# Antibody variants against indole-3-glycerol phosphate synthase

The target is indole-3-glycerol phosphate synthase (trpC) from Aeropyrum pernix: MRDSFLQKAIASAKDRTSLLEEIAGNCSPKPGRPSLSSSIREWVYRVGGAVIAEYKRCSPSAGAISTLDPVSYVQATRDASAAYSVLTEPNWFCGSIELIPYFARYKPVLAKDFIVSETQIRIAACMGASAALLIMEALTPRELQELAAAASRYGVEVLVETPDASHAVEASRLAPGSIIGVNSRDLKTLRVDYEAMLREVSKAREQLPGEVILVAESGIDSPDKALKAFKAGAQAILVGTAFMKNPQLREKILAELLQIP

The starting antibody Fv, with heavy (H:) and light (L:) chains each numbered sequentially, is: VH: EVQLVQSGAEVKKPGESLKISCKGSGYSFTDYWIEWVRQMPGKGLEWMGEIDPDDDWTKYEKNFKGQVTISADKSISTAYLQWSSLKASDTAMYYCARGTQLDSSPEYAFDIWGQGTLVTVSS VL: EIVLTQSPGTLSLSPGERATLSCRSSQSFEVDEGYTYLHWYQQKPGQAPRLLIYKVSNRFSGIPDRFSGSGSGTDFTLTISRLEPEDFAVYYCMQGWHYPITFGGGTKVEIK

Here is the predicted structure of the unmutated complex.
Amino acid sequence: MRDSFLQKAIASAKDRTSLLEEIAGNCSPKPGRPSLSSSIREWVYRVGGAVIAEYKRCSPSAGAISTLDPVSYVQATRDASAAYSVLTEPNWFCGSIELIPYFARYKPVLAKDFIVSETQIRIAACMGASAALLIMEALTPRELQELAAAASRYGVEVLVETPDASHAVEASRLAPGSIIGVNSRDLKTLRVDYEAMLREVSKAREQLPGEVILVAESGIDSPDKALKAFKAGAQAILVGTAFMKNPQLREKILAELLQIP
Amino acid sequence: EVQLVQSGAEVKKPGESLKISCKGSGYSFTDYWIEWVRQMPGKGLEWMGEIDPDDDWTKYEKNFKGQVTISADKSISTAYLQWSSLKASDTAMYYCARGTQLDSSPEYAFDIWGQGTLVTVSS
Amino acid sequence: EIVLTQSPGTLSLSPGERATLSCRSSQSFEVDEGYTYLHWYQQKPGQAPRLLIYKVSNRFSGIPDRFSGSGSGTDFTLTISRLEPEDFAVYYCMQGWHYPITFGGGTKVEIK
């Protein structure tokens, strides 16, 4: 029997959680963490859309990515970003929870990992994260509900990443008040299906209440793709690989996105 | 030796059902995906869809979704492509191929191909 | 959907000549700089395709060094430095990154 990438990532996260549980009693969530949802809504009001800038140093498909250090990345991106998505997964994304503070002093931070325990959420909040990623495909409905409830107790917002509109509606029901993401990256294959993502964002927008924040994830590497995602009904986009590898291109794309009303 | 062996040529009439097979040998069948590719007479290659034989997860190209069924039986290292009701326009050569993923070189490629199954649908 | 456009449609050459085959994509699909899952296949008459080149420029196991690939962005090239009799075939490019997986229309390399 062969494990998919997602299965390997979940297993790794469970192993990492055992160590974290040994040390988790030594910290409390940092007070005064800004709201991710409020930042997104503010940007939508002012400019018609929000950008969540992703920081990652590696990817499963490429290994090490040529990228800026955290301080330089923030300097290049902070004026155009509503928030940061910070990879904390160490094995495939070369992330760490210790990256969170570099970003959290400037913007709300989404801790991006394969979250399987509330200990991961608490420790991310200890480091200053405002929100945590829950991957619907990695969790049973009960696990999703329990982790969302735990996040609420720690004052941590949740972005639930989903593969399509039907799962987006279900996620909103299972985790009321959460931010909902539609991901163009297939977590089983890691391939991108941008056109399907657009269709599913549009379907989700039609079925979800207007106050539910909808985020389009992965595969957005140009101003045209960003505009189409906003027109389909996303309030925010999550952008990463193009920004990390080409700082000048990243800055140009962000500037063009911010010109869209 | 690593190989994919497909079932033999088929001559069918419109409206009939058909299930063709692709048997893998010489490797761990569930460690790789099976891709299906159509080649219409005198035409190029068209990806139809794929299956992970380990858990039966499938992905279809949009024009083939609902038109064919991709399945696998990992106990006999065999994948299948199936029609419930053939049309004359289904006349083509059908290839299965072994699909590699992220952690296997060559990544995201079709490294081993079956010999093809010719399906002829005519009245 | 990423459309791969191959040119020329037919390339008529003699053995020993250099063949240059083009594949152009409708959009860039570069993943994590330096990684583009653009592959080349050879199909001889009556046979299944076989993998020649993967990730733009890497020769698959057992492929002669007269086959080489290059390119970036949206423009990719397969080069056969000196055509051998067995190289007269149809060549397809394929992208393996975006769903749906897509092939180019093919370039037929035939004996002049």
């Amino acid at each position: 029997m062969r494990d998919s990438f997602l299965q390997k990532a979940i297993a790794s996260a469970k192993d990492r959680t055992s160590l974290l549980e040994e040390i988790a009693g030594n910290c409390s969530p940092k007070p005064g963490r800004p709201s991710l949802s409020s930042s997104i809504r503010e940007w939508v009001y002012r400019v018609g859309g929000a950008v969540i800038a992703e920081y990652k140093r590696c990817s499963p498909s490429a290994g090490a990515i040529s990228t800026l250090d955290p301080v330089s990345y923030v300097q290049a991106t902070r004026d155009a970003s509503a928030a940061y998505s910070v990879l904390t997964e160490p094995n495939w994304f070369c992330g760490s929870i210790e990256l969170i503070p570099y970003f959290a002093r400037y913007k709300p931070v989404l801790a991006k990992d394969f979250i399987v325990s509330e200990t991961q959420i608490r420790i991310a909040a200890c480091m200053g994260a405002s929100a945590a990623l829950l991957i619907m495909e990695a969790l049973t409905p009960r696990e999703l509900q329990e982790l969302a409830a735990a996040a609420s107790r720690y004052g941590v917002e949740v972005l639930v990443e989903t593969p399509d509109a039907s799962h987006a509606v279900e996620a909103s029901r299972l985790a009321p008040g959460s931010i909902i993401g539609v991901n163009s990256r297939d977590l089983k294959t890691l391939r991108v299906d941008y056109e399907a993502m657009l269709r599913e964002v549009s379907k989700a927008r039609e079925q979800l209440p207007g106050e539910v924040i909808l985020v389009a994830e992965s595969g957005i590497d140009s101003p045209d793709k960003a505009l189409k995602a906003f027109k389909a009904g996303a309030q925010a986009i999550l952008v990463g690989t193009a920004f990390m590898k080409n700082p000048q291109l990243r800055e140009k794309i962000l500037a063009e996105l911010l010109q869209i009303p | 030796e690593v190989q994919l062996v497909q079932s033999g040529a088929e001559v069918k009439k419109p409206g009939e059902s058909l299930k063709i097979s692709c048997k893998g040998s010489g490797y761990s069948f569930t460690d790789y995906w099976i891709e299906w590719v159509r080649q219409m007479p005198g035409k190029g290659l068209e990806w139809m869809g794929e299956i992970d034989p380990d858990d039966d997860w499938t992905k279809y190209e949009k024009n083939f979704k609902g038109q064919v069924t991709i399945s696998a039986d990992k106990s006999i290292s065999t994948a299948y492509l199936q029609w419930s009701s053939l049309k004359a326009s289904d006349t083509a050569m059908y290839y299965c191929a072994r699909g590699t993923q992220l952690d296997s070189s060559p990544e995201y490629a079709f490294d081993i191909w079956g010999q093809g199954t010719l399906v002829t649908v005519s009245s | 959907e990423i459309v791969l456009t191959q040119s020329p449609g037919t390339l008529s050459l003699s053995p020993g000549e250099r063949a240059t085959l083009s594949c152009r994509s409708s959009q860039s699909f570069e993943v994590d700089e330096g990684y583009t899952y653009l592959h080349w296949y050879q199909q001889k008459p009556g046979q299944a395709p076989r993998l020649l080149i993967y990730k733009v420029s890497n020769r698959f196991s057992g492929i002669p060094d007269r086959f080489s690939g290059s390119g970036s962005g949206t423009d990719f090239t397969l080069t056969i430095s000196r055509l051998e009799p067995e190289d007269f075939a149809v060549y397809y490019c394929m992208q393996g990154w975006h769903y749906p997986i897509t092939f180019g229309g093919g370039t037929k390399v035939e004996i002049k």

All structures and binding effects described here are computed rather than measured.

Variant 1. Engineered into the starting design, L:p.Glu33Ile is predicted to loosen binding. L:Glu33, in CDR-L1, rests against target Lys245. Isoleucine may be a poor neighbor for that charged residue, but the variant has no reliable modelled structure to support the idea. The starting sequence remains the working design.

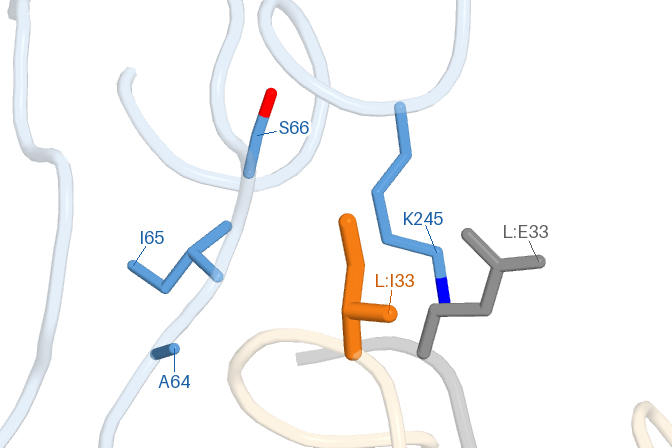
L:p.Glu33Ile, with the old side chain in gray, the new one in orange, and target Ala64, Ile65, Ser66 and Lys245 in blue. Here and below, any dashes link polar atoms that lie close in one sampled model; the text counts only contacts that most of the models share.

Variant 2. L:p.His98Trp is expected to weaken binding. L:His98, in CDR-L3, lies against target Val192. The larger ring may not fit there, although the model cannot place this variant with confidence. Histidine stays.

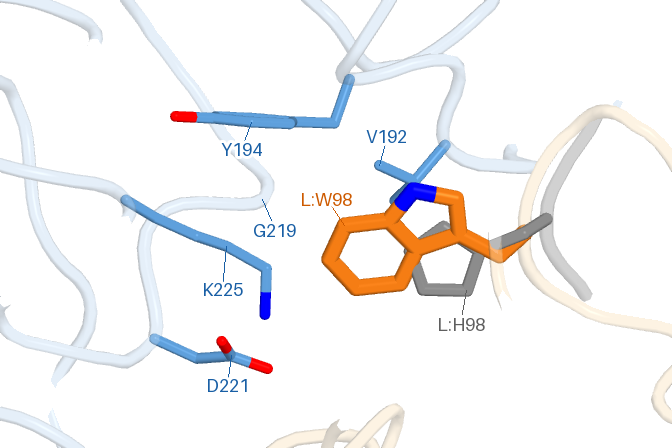
L:p.His98Trp with target Val192, Tyr194, Gly219, Asp221 and Lys225.

Variant 3. The L:p.Trp97Tyr variant is predicted to bind far more avidly than the working design. In CDR-L3, tryptophan spreads across target Ser61, Arg185, Leu190, Arg191 and Val192. Tyrosine covers less surface, but keeps the packing and backbone pairing with Val192 and adds a hydrogen bond to Arg185. Its hydroxyl plausibly suits these polar loops better than extra bulk does. Other contacts also shift: H:Gln101 gains a hydrogen bond to target Arg191, while L:Glu33 leaves target Lys245. The edit is carried forward.

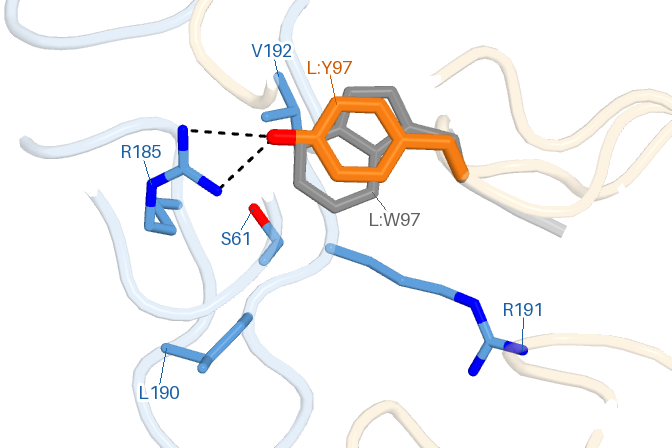
L:p.Trp97Tyr with target Ser61, Arg185, Leu190, Arg191 and Val192.

Variant 4. Introduced into the working design, L:p.Asp32Ser loosens predicted binding. At this stage L:Asp32, in CDR-L1, forms salt bridges with target Lys56 and Arg185. Serine instead hydrogen-bonds to the backbone of target Ala62 and Ala64, which probably cannot repay the lost charge pairing. Aspartate is retained.

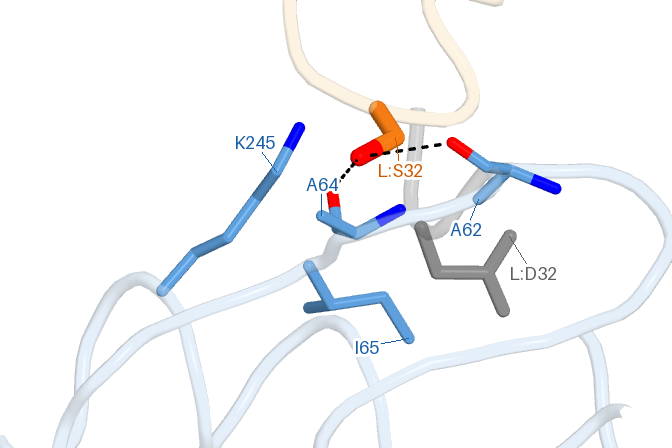
L:p.Asp32Ser, with the old binder overlaid on the new pose, beside target Ala62, Ala64, Ile65 and Lys245.

Variant 5. L:p.Ile101Gln is expected to leave binding about as it is. Isoleucine at this CDR-L3 position only grazes target Arg191, and so does glutamine. With so little contact, the change in polarity seems to matter little. The edit is not kept.

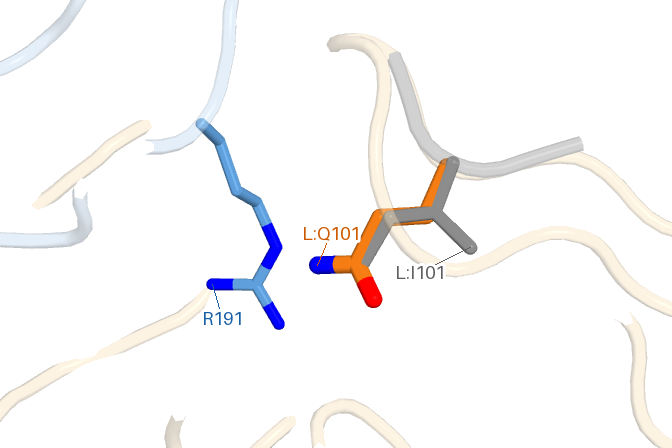
L:p.Ile101Gln beside target Arg191.

Variant 6. The L:p.Ile101Leu variant should, by prediction, bind more avidly than the working design. Leucine settles against target Arg191, which isoleucine hardly reaches. The two side chains are the same size, so the different branch point likely gives a closer fit. The edit is adopted, even though H:Gln101 loses its hydrogen bond to that arginine.

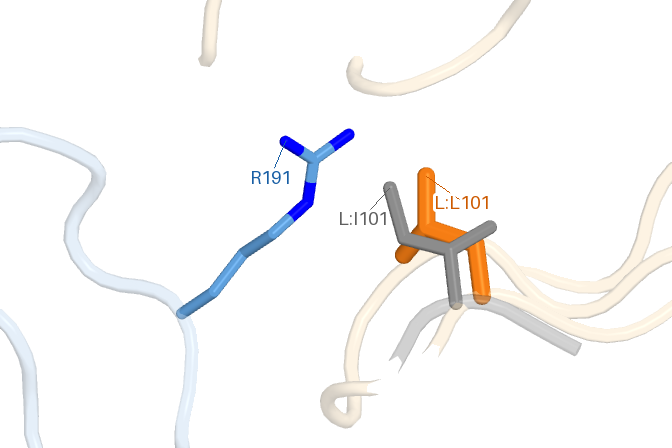
L:p.Ile101Leu beside target Arg191.

Variant 7. Built into the working design, L:p.Gly96Trp is predicted to loosen binding greatly. L:Gly96, in CDR-L3, hydrogen-bonds through its backbone to target Arg191. A large ring could crowd that contact or distort the loop, but no dependable structure emerges to show either. Glycine stays.

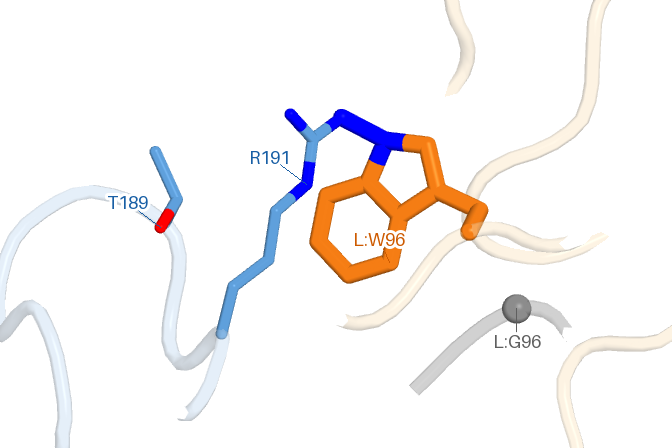
L:p.Gly96Trp with target Thr189 and Arg191.

Variant 8. H:p.Tyr108Leu/L:p.Asp32Leu is expected to weaken binding severely. H:Tyr108, in CDR-H3, hydrogen-bonds to the backbone of target Thr189 and leans on target Arg191, while L:Asp32 now only brushes target Lys56, Ile65 and Thr241. Leucine offers neither the hydroxyl of one nor the charge of the other. The variant's binding geometry is uncertain, and the loss cannot be assigned to either edit alone. Both are dropped.

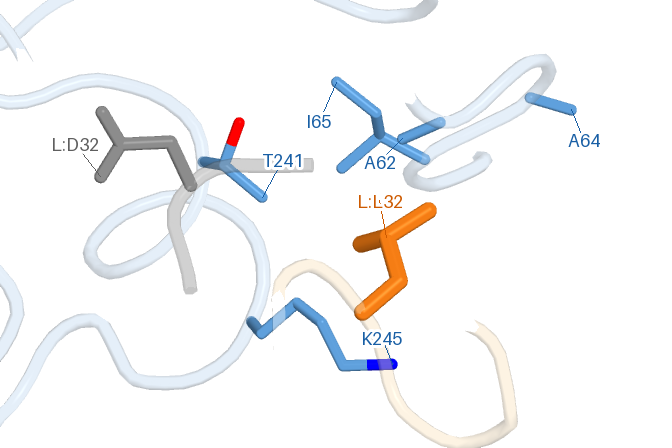
L:p.Asp32Leu, with the old binder overlaid on the new pose, beside target Ala62, Ala64, Ile65, Thr241 and Lys245.

Variant 9. The H:p.Trp57Tyr/L:p.Val31Tyr variant is predicted to bind more avidly than the working design. In CDR-H2, H:Tyr57 keeps tryptophan's packing against target Asp186 and Lys188, gives up Thr189 and adds a hydrogen bond to Asp186. In CDR-L1, where valine scarcely meets target Thr241, L:Tyr31 reaches target Asp221, Ala242, Lys245 and Asn246, hydrogen-bonding to the last. H:Lys59 also gains a salt bridge to target Asp186. Each tyrosine combines packing with a polar bond, so either or both could account for the gain. Both are carried forward.

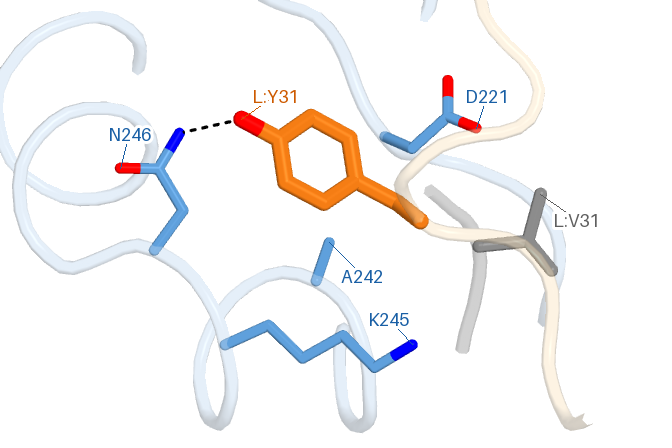
L:p.Val31Tyr with target Asp221, Ala242, Lys245 and Asn246.

Variant 10. Placed in the working design, H:p.Leu102Phe roughly preserves predicted binding. Leucine at this CDR-H3 position touches target Ser61, and phenylalanine extends the contact to Pro60 and Leu190. Elsewhere, L:Gln27 loses its hydrogen bond to target Lys225, which may offset the added packing. The working design is unchanged.

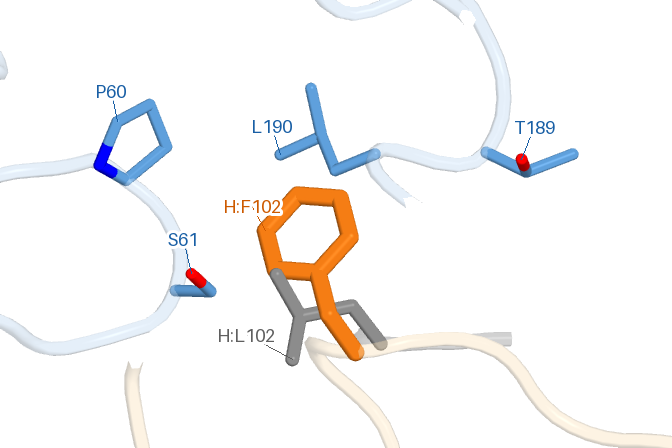
H:p.Leu102Phe with target Pro60, Ser61, Thr189 and Leu190.

Variant 11. H:p.Leu102Trp is expected to improve binding. Like phenylalanine, tryptophan adds target Pro60 and Leu190 to leucine's contact with Ser61, but it also reaches Phe5 in a target helix, and the L:Gln27 hydrogen bond survives. The larger ring system appears to span this mostly hydrophobic patch more fully. The edit joins the working design.

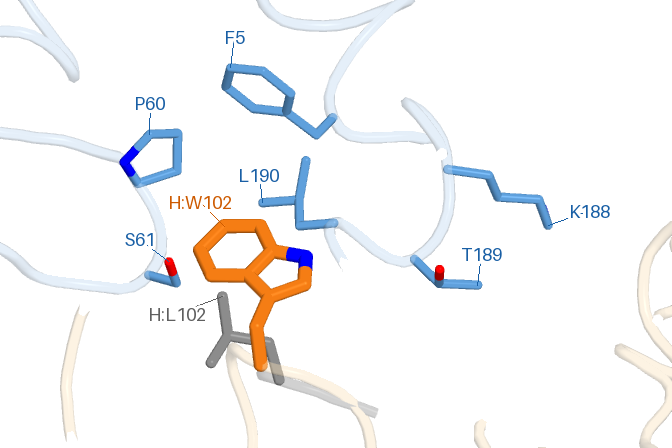
H:p.Leu102Trp with target Phe5, Pro60, Ser61 and Leu190.

Variant 12. The H:p.Glu50Tyr variant is predicted to bind less avidly than the working design. H:Glu50, in CDR-H2, forms a salt bridge with target Arg191, whereas tyrosine only skims target Asp186 and Thr189. Losing that charge pair is the likely cost, and new salt bridges elsewhere do not appear to cover it. Glutamate stays.

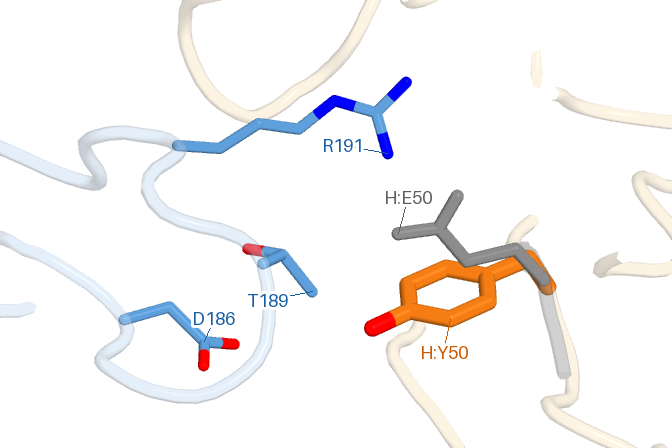
H:p.Glu50Tyr with target Asp186, Thr189 and Arg191.

Variant 13. Engineered into the working design, H:p.Tyr108Trp keeps computed binding about the same. Tryptophan gives up tyrosine's hydrogen bond to the target Thr189 backbone, but lies along Thr189 and Leu190 as well as Arg191. Broader packing may balance the missing bond. The edit is not adopted.

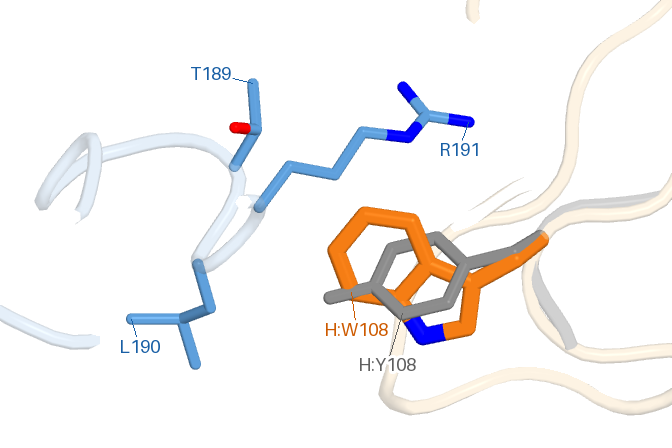
H:p.Tyr108Trp with target Thr189, Leu190 and Arg191.

Variant 14. H:p.Tyr108Gln is expected to weaken binding. Glutamine keeps tyrosine's contacts with target Thr189 and Arg191 and even adds a hydrogen bond to the arginine, so the local contacts do not explain the result. An aromatic ring may matter here, given that tryptophan is tolerated. The cost could also lie elsewhere, since H:Trp33 and H:Asp52 no longer pack against target Lys188. Tyrosine stays.

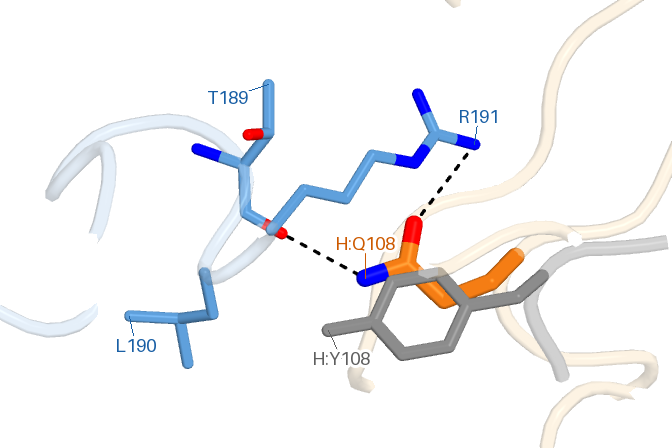
H:p.Tyr108Gln with target Thr189, Leu190 and Arg191.

The best design overall is variant 11, which carries H:p.Trp57Tyr/H:p.Leu102Trp/L:p.Val31Tyr/L:p.Trp97Tyr/L:p.Ile101Leu. It is predicted to bind far better than the start, and its interface is modelled with confidence. Its sequence is: VH: EVQLVQSGAEVKKPGESLKISCKGSGYSFTDYWIEWVRQMPGKGLEWMGEIDPDDDYTKYEKNFKGQVTISADKSISTAYLQWSSLKASDTAMYYCARGTQWDSSPEYAFDIWGQGTLVTVSS VL: EIVLTQSPGTLSLSPGERATLSCRSSQSFEYDEGYTYLHWYQQKPGQAPRLLIYKVSNRFSGIPDRFSGSGSGTDFTLTISRLEPEDFAVYYCMQGYHYPLTFGGGTKVEIK

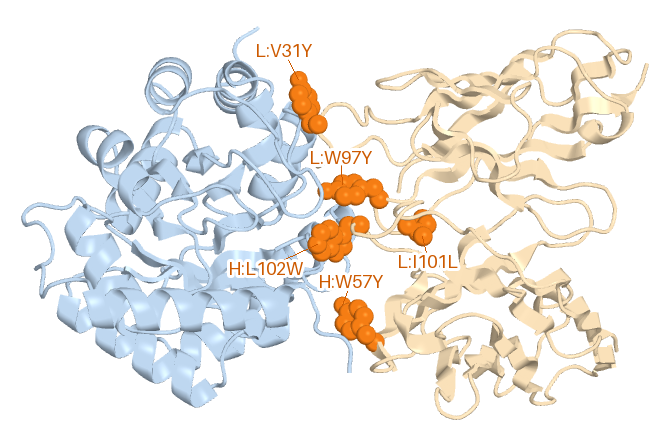
The whole final complex, with the target in pale blue, the binder in pale orange and the side chains that differ from the start as orange spheres.

The predictions favor a binder built around the target loop from Arg185 to Asp193. Target Arg191 is best met by an acid at H:50, an aromatic ring at H:108, leucine at L:101 and the backbone of L:Gly96. Tyrosine at L:97, which gives the largest predicted gain, hydrogen-bonds to target Arg185 and joins L:Tyr99 in pairing with the target Val192 backbone. On the same loop, H:Tyr57 and H:Lys59 engage Asp186, while H:Asp52 and H:Asp55, neither varied here, balance the charge of Lys188.

Beyond that loop, the predictions favor tryptophan at H:102 to reach target Phe5 and Pro60. Tyrosine at L:31, assessed only together with H:Tyr57, extends the interface around target Lys245. An acid in CDR-L1 also seems useful opposite target Lys56 and Arg185, a role that L:Glu33 fills in the final model. The predictions argue against removing the acids at H:50, L:32 or L:33, placing tryptophan at L:96 or L:98, or trading the ring at H:108 for glutamine.